Substitutions in a nanobody modelled against a Spirochaetota acylphosphatase

The starting design is a nanobody whose CDR2 rests against a helix of the target, an acylphosphatase from Spirochaetota, while its CDR3 reaches the neighbouring loops. All structures and effects described here are computational predictions, and none has been confirmed by experiment.

Target: MLAKSYIVTGRVQGVGFRWFVLGRARSLDITGWVRNLPDGSVEVRAEGSEAALESLESLLEKGPAGSMVRDVQSRPSSASERYHDFDITY

Starting nanobody: QVQLVESGGGSVQAGGSLRLSCAASGYTSGITEVGWFRQAPGKEREGVAALAFGGSFIYYADSVKGRFTVSLDNAKNTVYLQMNSLKPEDTALYYCAAEVLVYRNPYSSVSVLYWGQGTQVTVSA

Computed backbone of the complex, before any changes:
Amino acid sequence: MLAKSYIVTGRVQGVGFRWFVLGRARSLDITGWVRNLPDGSVEVRAEGSEAALESLESLLEKGPAGSMVRDVQSRPSSASERYHDFDITY
Amino acid sequence: QVQLVESGGGSVQAGGSLRLSCAASGYTSGITEVGWFRQAPGKEREGVAALAFGGSFIYYADSVKGRFTVSLDNAKNTVYLQMNSLKPEDTALYYCAAEVLVYRNPYSSVSVLYWGQGTQVTVSA
């Protein structure tokens, strides 16, 4: 199991991006959270199998209809508590 | 600055239908997303359905897909949740929440979340 954080930039707030991520993460058995950041980006914290995270990364690069993803920046996540589900945080 | 009023809750037998309304007032031009949430006794609040104004995206939780439909009436600033084929496990207090994106300047924004007070849905076996 791997843990990663992502920063997604572009036209990604106000377009359903966090709900898109929620649905896809749950179907991939990924745990963690997603939130909007004050600079207009979306932050995702994800824990799952390597294959699940690769799938999530592809989905983040595309986004839902009506979004325009400019960049997806990934980095290792800090050691923290394991999550048991995936939620939108605010 | 935004007020949300839910209505349409009530009691119904399993298999029945209800339509919830979430009427928005105040600074409604800034609303970017509206979501429906529910909380049953002893459980955590969960997102049920959501509609994004900026991108035509609609979300449904797996537990309600095919049974619930979210829609928007722009003229009335009202979001509806049509709930069909109701089951006892749909019993919960249902809330709507609206996200308003507020720009501090052209390059900086914040999300502000407004909640309604909720409407009770009770489904009897």

Numbering runs sequentially along each chain, without an antibody scheme. The binder's F37, A50, F57 and Y59 gather around W19 on the target helix, while its E33 and E99 form salt bridges with target R18. Each variant is built on, and compared with, the best design so far, called the current lead.

The first variant combines F57T and Y59E in CDR2, and the predicted effect is negative. Binder F57 originally lies against target G16, W19, F20 and P64, and Y59 against W19 and L22. The variant has no reliable pose. Trading aromatic rings for smaller polar groups probably suits this nonpolar patch poorly, although the substitutions cannot be judged separately.

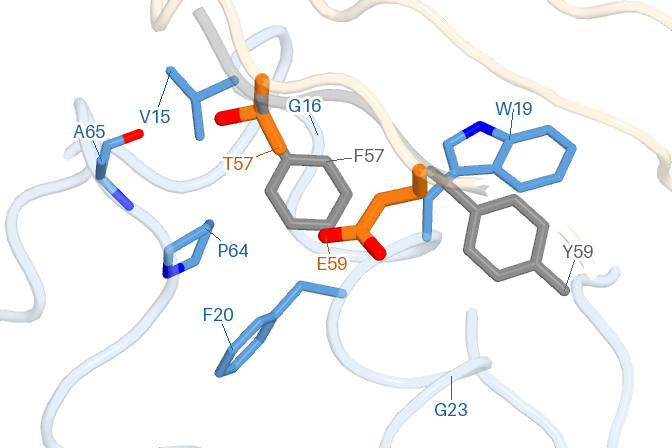
F57T and Y59E overlaid on the earlier pose near target W19, F20 and P64, with old side chains gray, new ones orange and target residues blue. These views use one predicted model apiece and draw its polar contacts as dashes; the discussion ignores those that don't recur across predictions.

G54I, also in CDR2, is predicted to stabilize the complex. The glycine makes a backbone hydrogen bond with target G14, whereas isoleucine packs against target V15. In this pose, the added hydrophobic contact seems to outweigh the lost bond. The variant becomes the current lead.

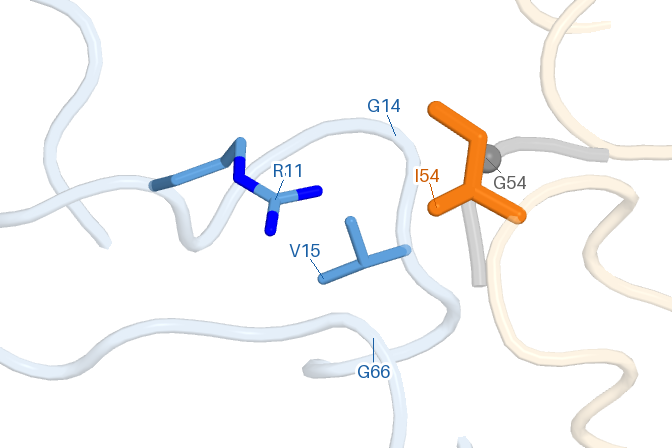
G54I beside target G14 and V15.

F57L gives a predicted loss. The ring's contacts with target G16, W19, F20 and P64 give way to an uncertain pose. Leucine is still hydrophobic, so the result suggests that the size or flatness of phenylalanine matters.

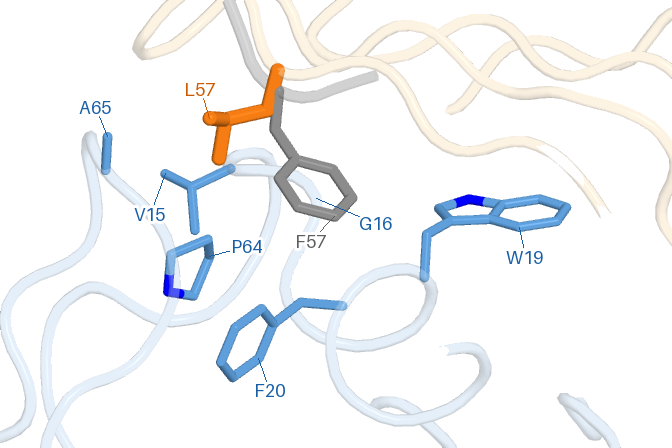
F57L overlaid on the earlier pose near target G16, W19 and F20.

Y59L with the CDR3 substitution S111N is computed to be strongly unfavorable. In the current lead, Y59 covers target W19, L22 and G23 and hydrogen bonds to R26, while S111 hydrogen bonds to target N36. The variant cannot be placed with confidence, and either change could be responsible.

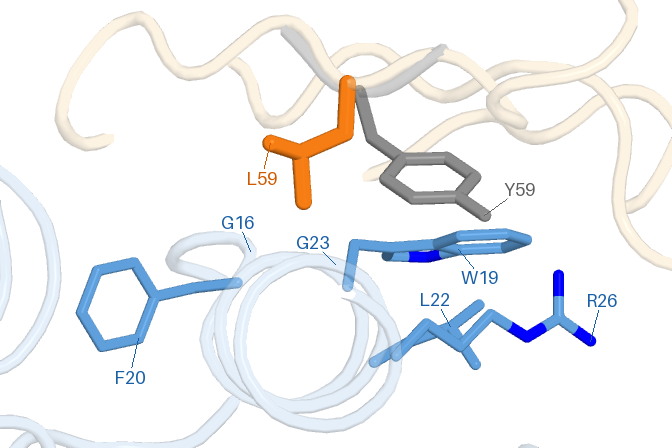
Y59L overlaid on the earlier pose near target W19, L22 and R26.

For E33L in CDR1, the predicted effect is negative. Leucine cannot reproduce the glutamate's salt bridge with target R18, and no dependable pose emerges. The arginine appears to need an acidic partner here.

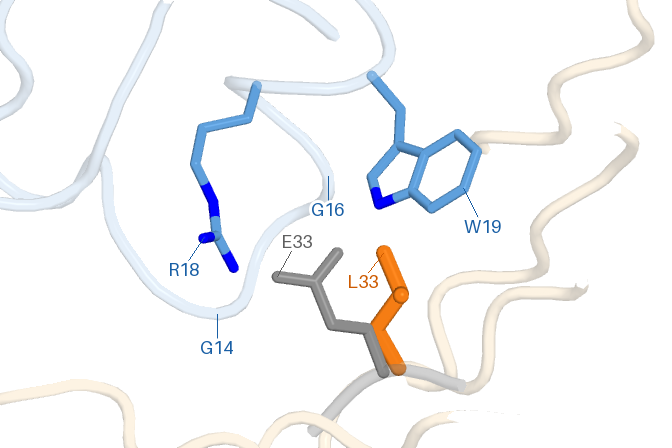
E33L near target R18 and W19.

F57I is predicted to destabilize the complex. The placement again becomes uncertain without the ring against target G16, W19, F20 and P64. Neither branched aliphatic residue seems able to stand in for a broad aromatic face.

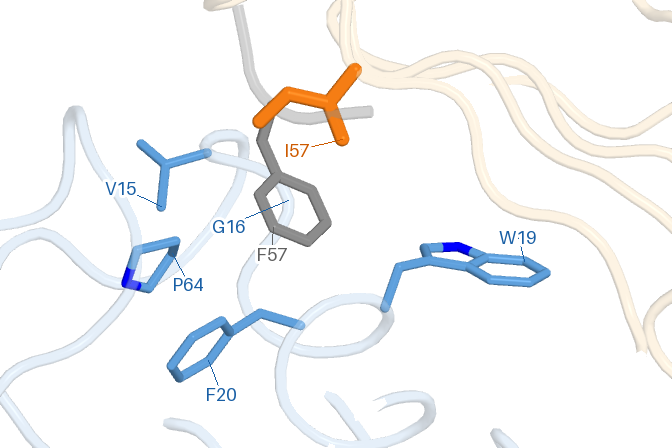
F57I near target G16, W19, F20 and P64.

Y59M produces a large predicted loss and no trustworthy pose. Methionine is flexible and nonpolar, lacking both the ring that covers target W19, L22 and G23 and the hydroxyl that can reach R26. As a single substitution, it shows that the prediction depends on this tyrosine.

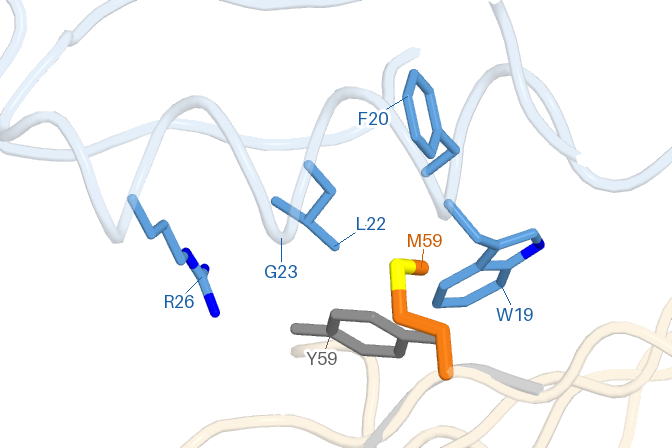
Y59M overlaid on the earlier pose near target W19, L22 and R26.

N105T and L113D, both in CDR3, together bring a large predicted gain. Position 105 has no persistent target contact before or after. Aspartate at 113 keeps the leucine's packing against target Y90 and adds a salt bridge to R18, a plausible source of the gain, though the pair is not separated. Binder R45, E99 and S111 gain hydrogen bonds to target I88, G14 and Q13, respectively, while CDR2 loses its packing on target V15 and P64. Both substitutions are carried forward.

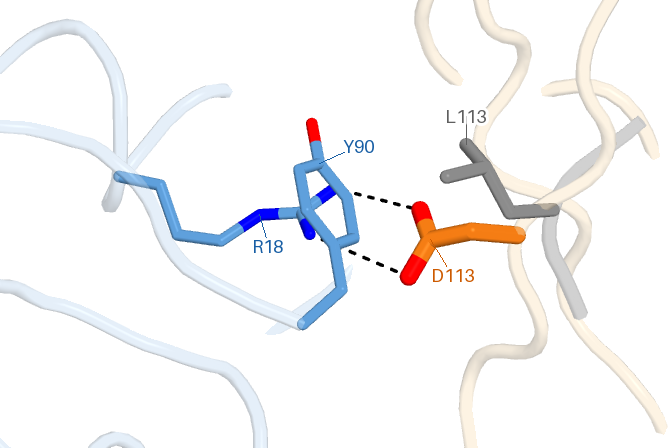
L113D beside target R18 and Y90.

A50L in CDR2, paired with S111T, is predicted to destabilize the complex greatly. Leucine touches target W19 as alanine does, and threonine keeps the serine's contacts with target Q13 while adding a hydrogen bond to N36. Binder E33 gains a bond to target G16, and binder R45 loses its bond to I88. These contacts do not explain so large a loss.

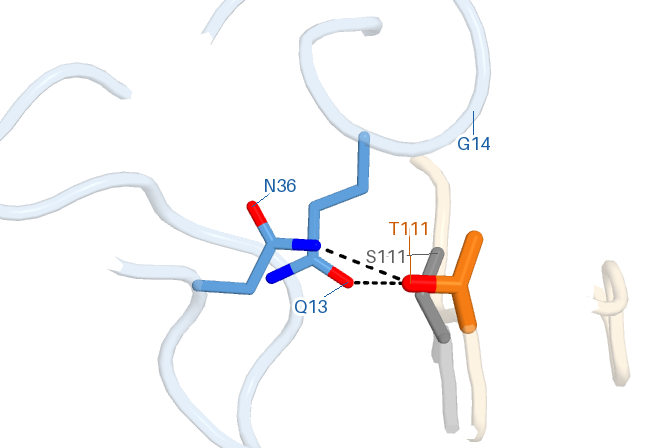
S111T among target Q13, G14 and N36.

The predicted effect of Y59N is strongly negative, and the pose becomes unreliable. In the current lead, the tyrosine packs against target W19, L22 and G23 without bonding to R26. Its ring is therefore probably what matters most, and a short polar amide cannot cover the same surface.

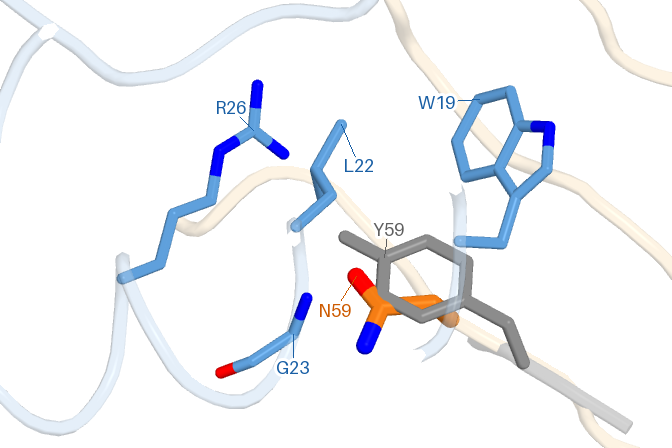
Y59N near target W19, L22 and G23.

D113F is computed to be highly unfavorable. Phenylalanine packs against target R18 and Y90 but forfeits the aspartate's salt bridge. CDR2 regains target V15 and P64, while binder F37 loses contact with target Y90, and binder R45 and S111 lose backbone-mediated bonds to I88 and Q13. Charge pairing evidently serves this position better than bulk.

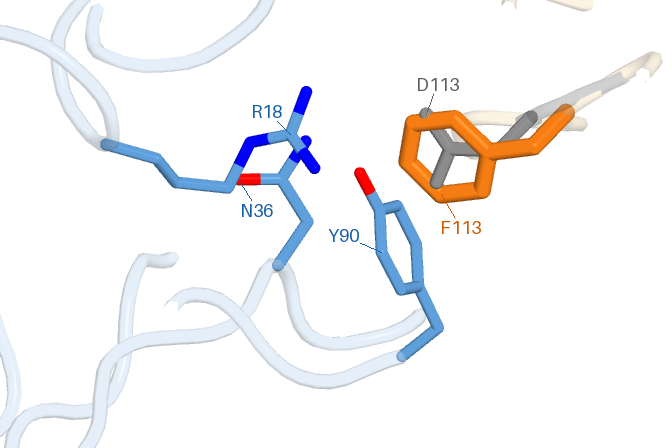
D113F near target R18, N36 and Y90.

Y59I together with S111L yields a large predicted loss, with no credible pose. The pair removes both the ring on target W19, L22 and G23 and the serine hydroxyl beside target Q13. Losing the tyrosine may be enough, so the cost of leucine at 111 remains unknown.

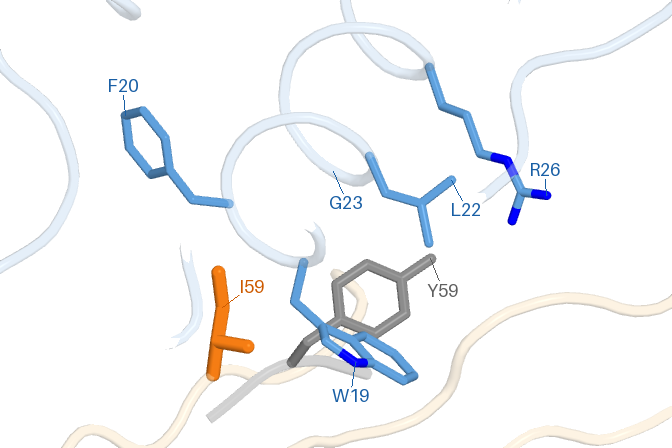
Y59I near target W19, L22 and G23.

E99Y in CDR3 is computed to be unfavorable. The glutamate pairs with target R18 and hydrogen bonds to N36 and the G14 backbone. Tyrosine instead bonds to target Q13 and packs against Q13 and G14, while binder S111 loses part of its hold on Q13. CDR1 gains contacts with target G14 and G16, but these apparently cannot replace the acid's network.

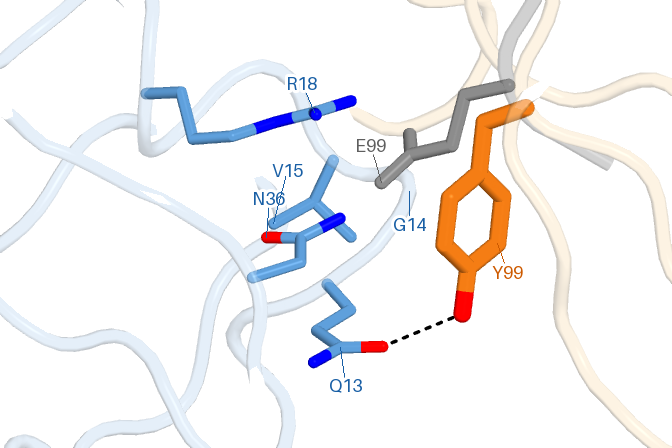
E99Y among target Q13, G14, R18 and N36.

I54G, which restores the starting residue, gives a predicted gain. In the current lead, the isoleucine only grazes target G14, V15, A65 and G66, and glycine just brushes G14. Binder G47 gains hydrogen bonds through its backbone to target R26 and D87, while R45 loses its bond to target I88. Isoleucine may be useful only while the pose lets it pack against V15. The glycine is retained.

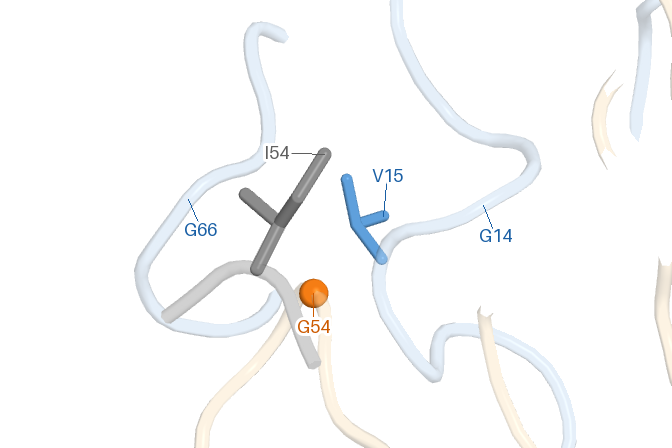
I54G near target G14, V15 and G66.

D113F, repeated on this new lead, has a strongly negative predicted effect. The aspartate pairs with target R18 and lies against Y90, whereas the phenylalanine variant has no well-defined pose. The preference for the acid thus holds with either residue at binder position 54.

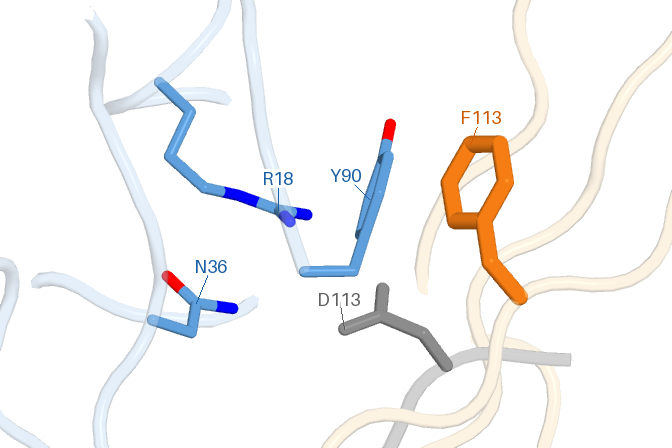
D113F near target R18, N36 and Y90.

V102I and Y107D in CDR3 are together predicted to stabilize the complex. Neither residue at 102 makes a lasting target contact, nor does Y107, but D107 uses its backbone to hydrogen bond with target R11 and R70. Binder R104 now packs on target R11 and bonds to G14, and binder S109 bonds to Q13, although S111 loses its packing there. An acid may suit these arginine-rich surroundings, but neither substitution can be credited alone. Both enter the current lead.

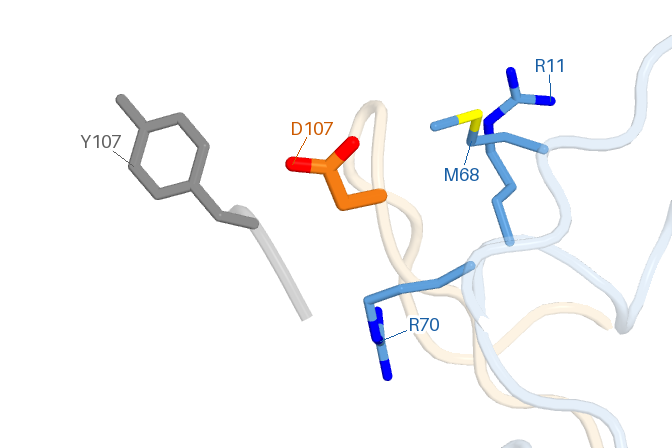
Y107D near target R11, M68 and R70, with the old binder overlaid on the new pose.

P106H in CDR3 is predicted to be roughly neutral. Both residues hydrogen bond to target R11 through their backbone, which may explain the tolerance. Binder R104 loses its bond to target G14 without evident cost. The proline stays.

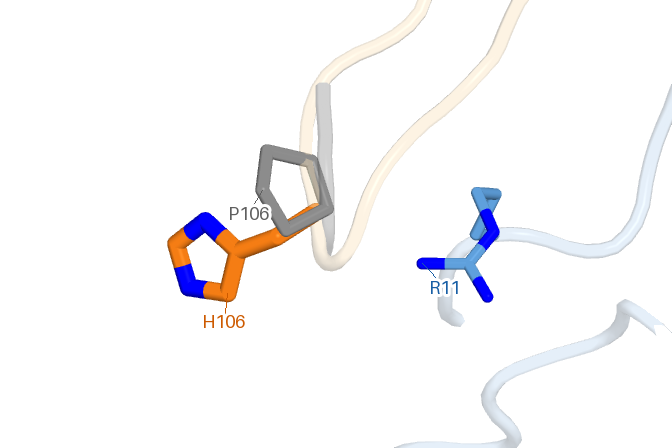
P106H beside target R11.

D107E with S111K leads to a large predicted loss. Glutamate keeps neither of the aspartate's bonds to target R11 and R70, and lysine packs against target Q13 without the serine's bonds to Q13 and N36. The binder shifts, its R45 pairing with target D87 as its F37 and G47 lose contacts with target Y90, R26 and D87. Either longer side chain might disturb the fit of CDR3.

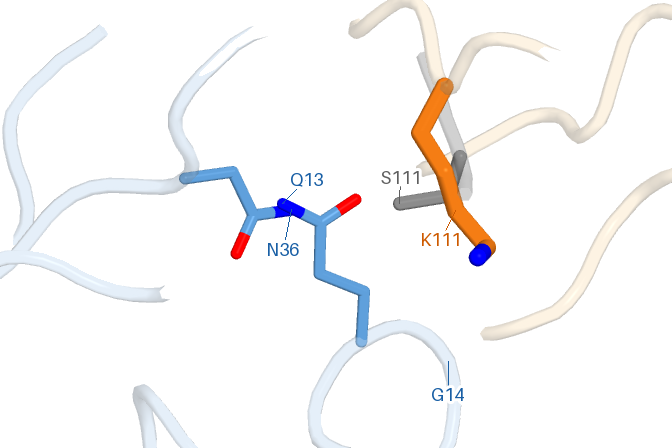
S111K among target Q13, G14 and N36.

V110K in CDR3 leaves the predicted stability essentially unchanged. Valine only skims target Q13, P38, D39 and G40, while lysine hydrogen bonds to the P38 backbone. Binder E99 gains packing on target G14, and binder R104 loses its bond to that residue. The position seems peripheral, and the substitution is not kept.

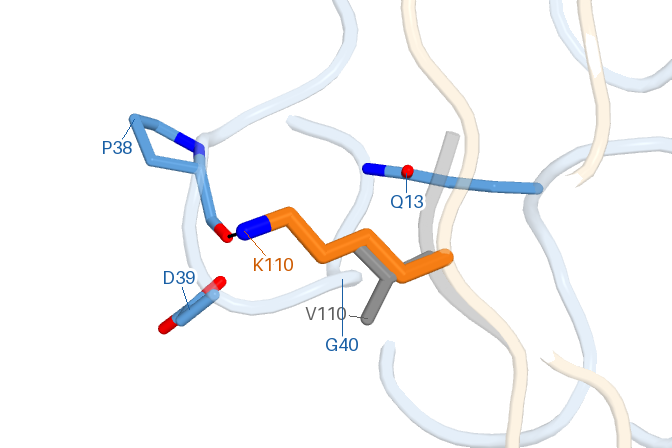
V110K near target Q13, P38, D39 and G40.

The best design overall carries V102I, N105T, Y107D and L113D, with glycine restored at 54. Its interface is modelled with confidence, and it represents a large predicted gain over the start.

Final nanobody: QVQLVESGGGSVQAGGSLRLSCAASGYTSGITEVGWFRQAPGKEREGVAALAFGGSFIYYADSVKGRFTVSLDNAKNTVYLQMNSLKPEDTALYYCAAEVLIYRTPDSSVSVDYWGQGTQVTVSA

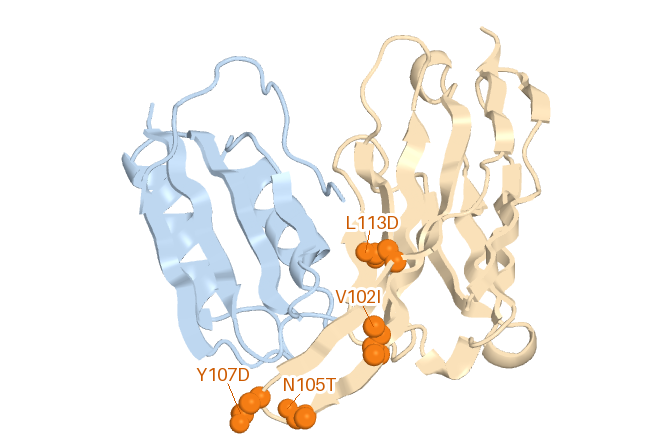
The final complex, with the target pale blue, the binder pale orange and side chains that differ from the start as orange spheres.

For this target, the predictions favor an aromatic patch beside an acidic one. The target helix around W19 is best covered by the binder's F57 and Y59, with F37 and A50 alongside. Every replacement tried at 57 or 59, whether aliphatic or polar, comes with a predicted loss. Target R18 calls for acids at binder positions 33, 99 and 113, where hydrophobic or aromatic replacements are computed to be unfavorable even when they add packing.

Along the target loop from R11 to G14, the predictions favor a CDR3 that offers backbone hydrogen bonds, with aspartate at 107 and a small serine at 111 that bonds to target Q13 and N36. Larger residues at these positions appear best avoided, though they are tested only in combinations. Binder positions 106 and 110 tolerate the changes tried, and bulk at 54 seems helpful only when it reaches target V15.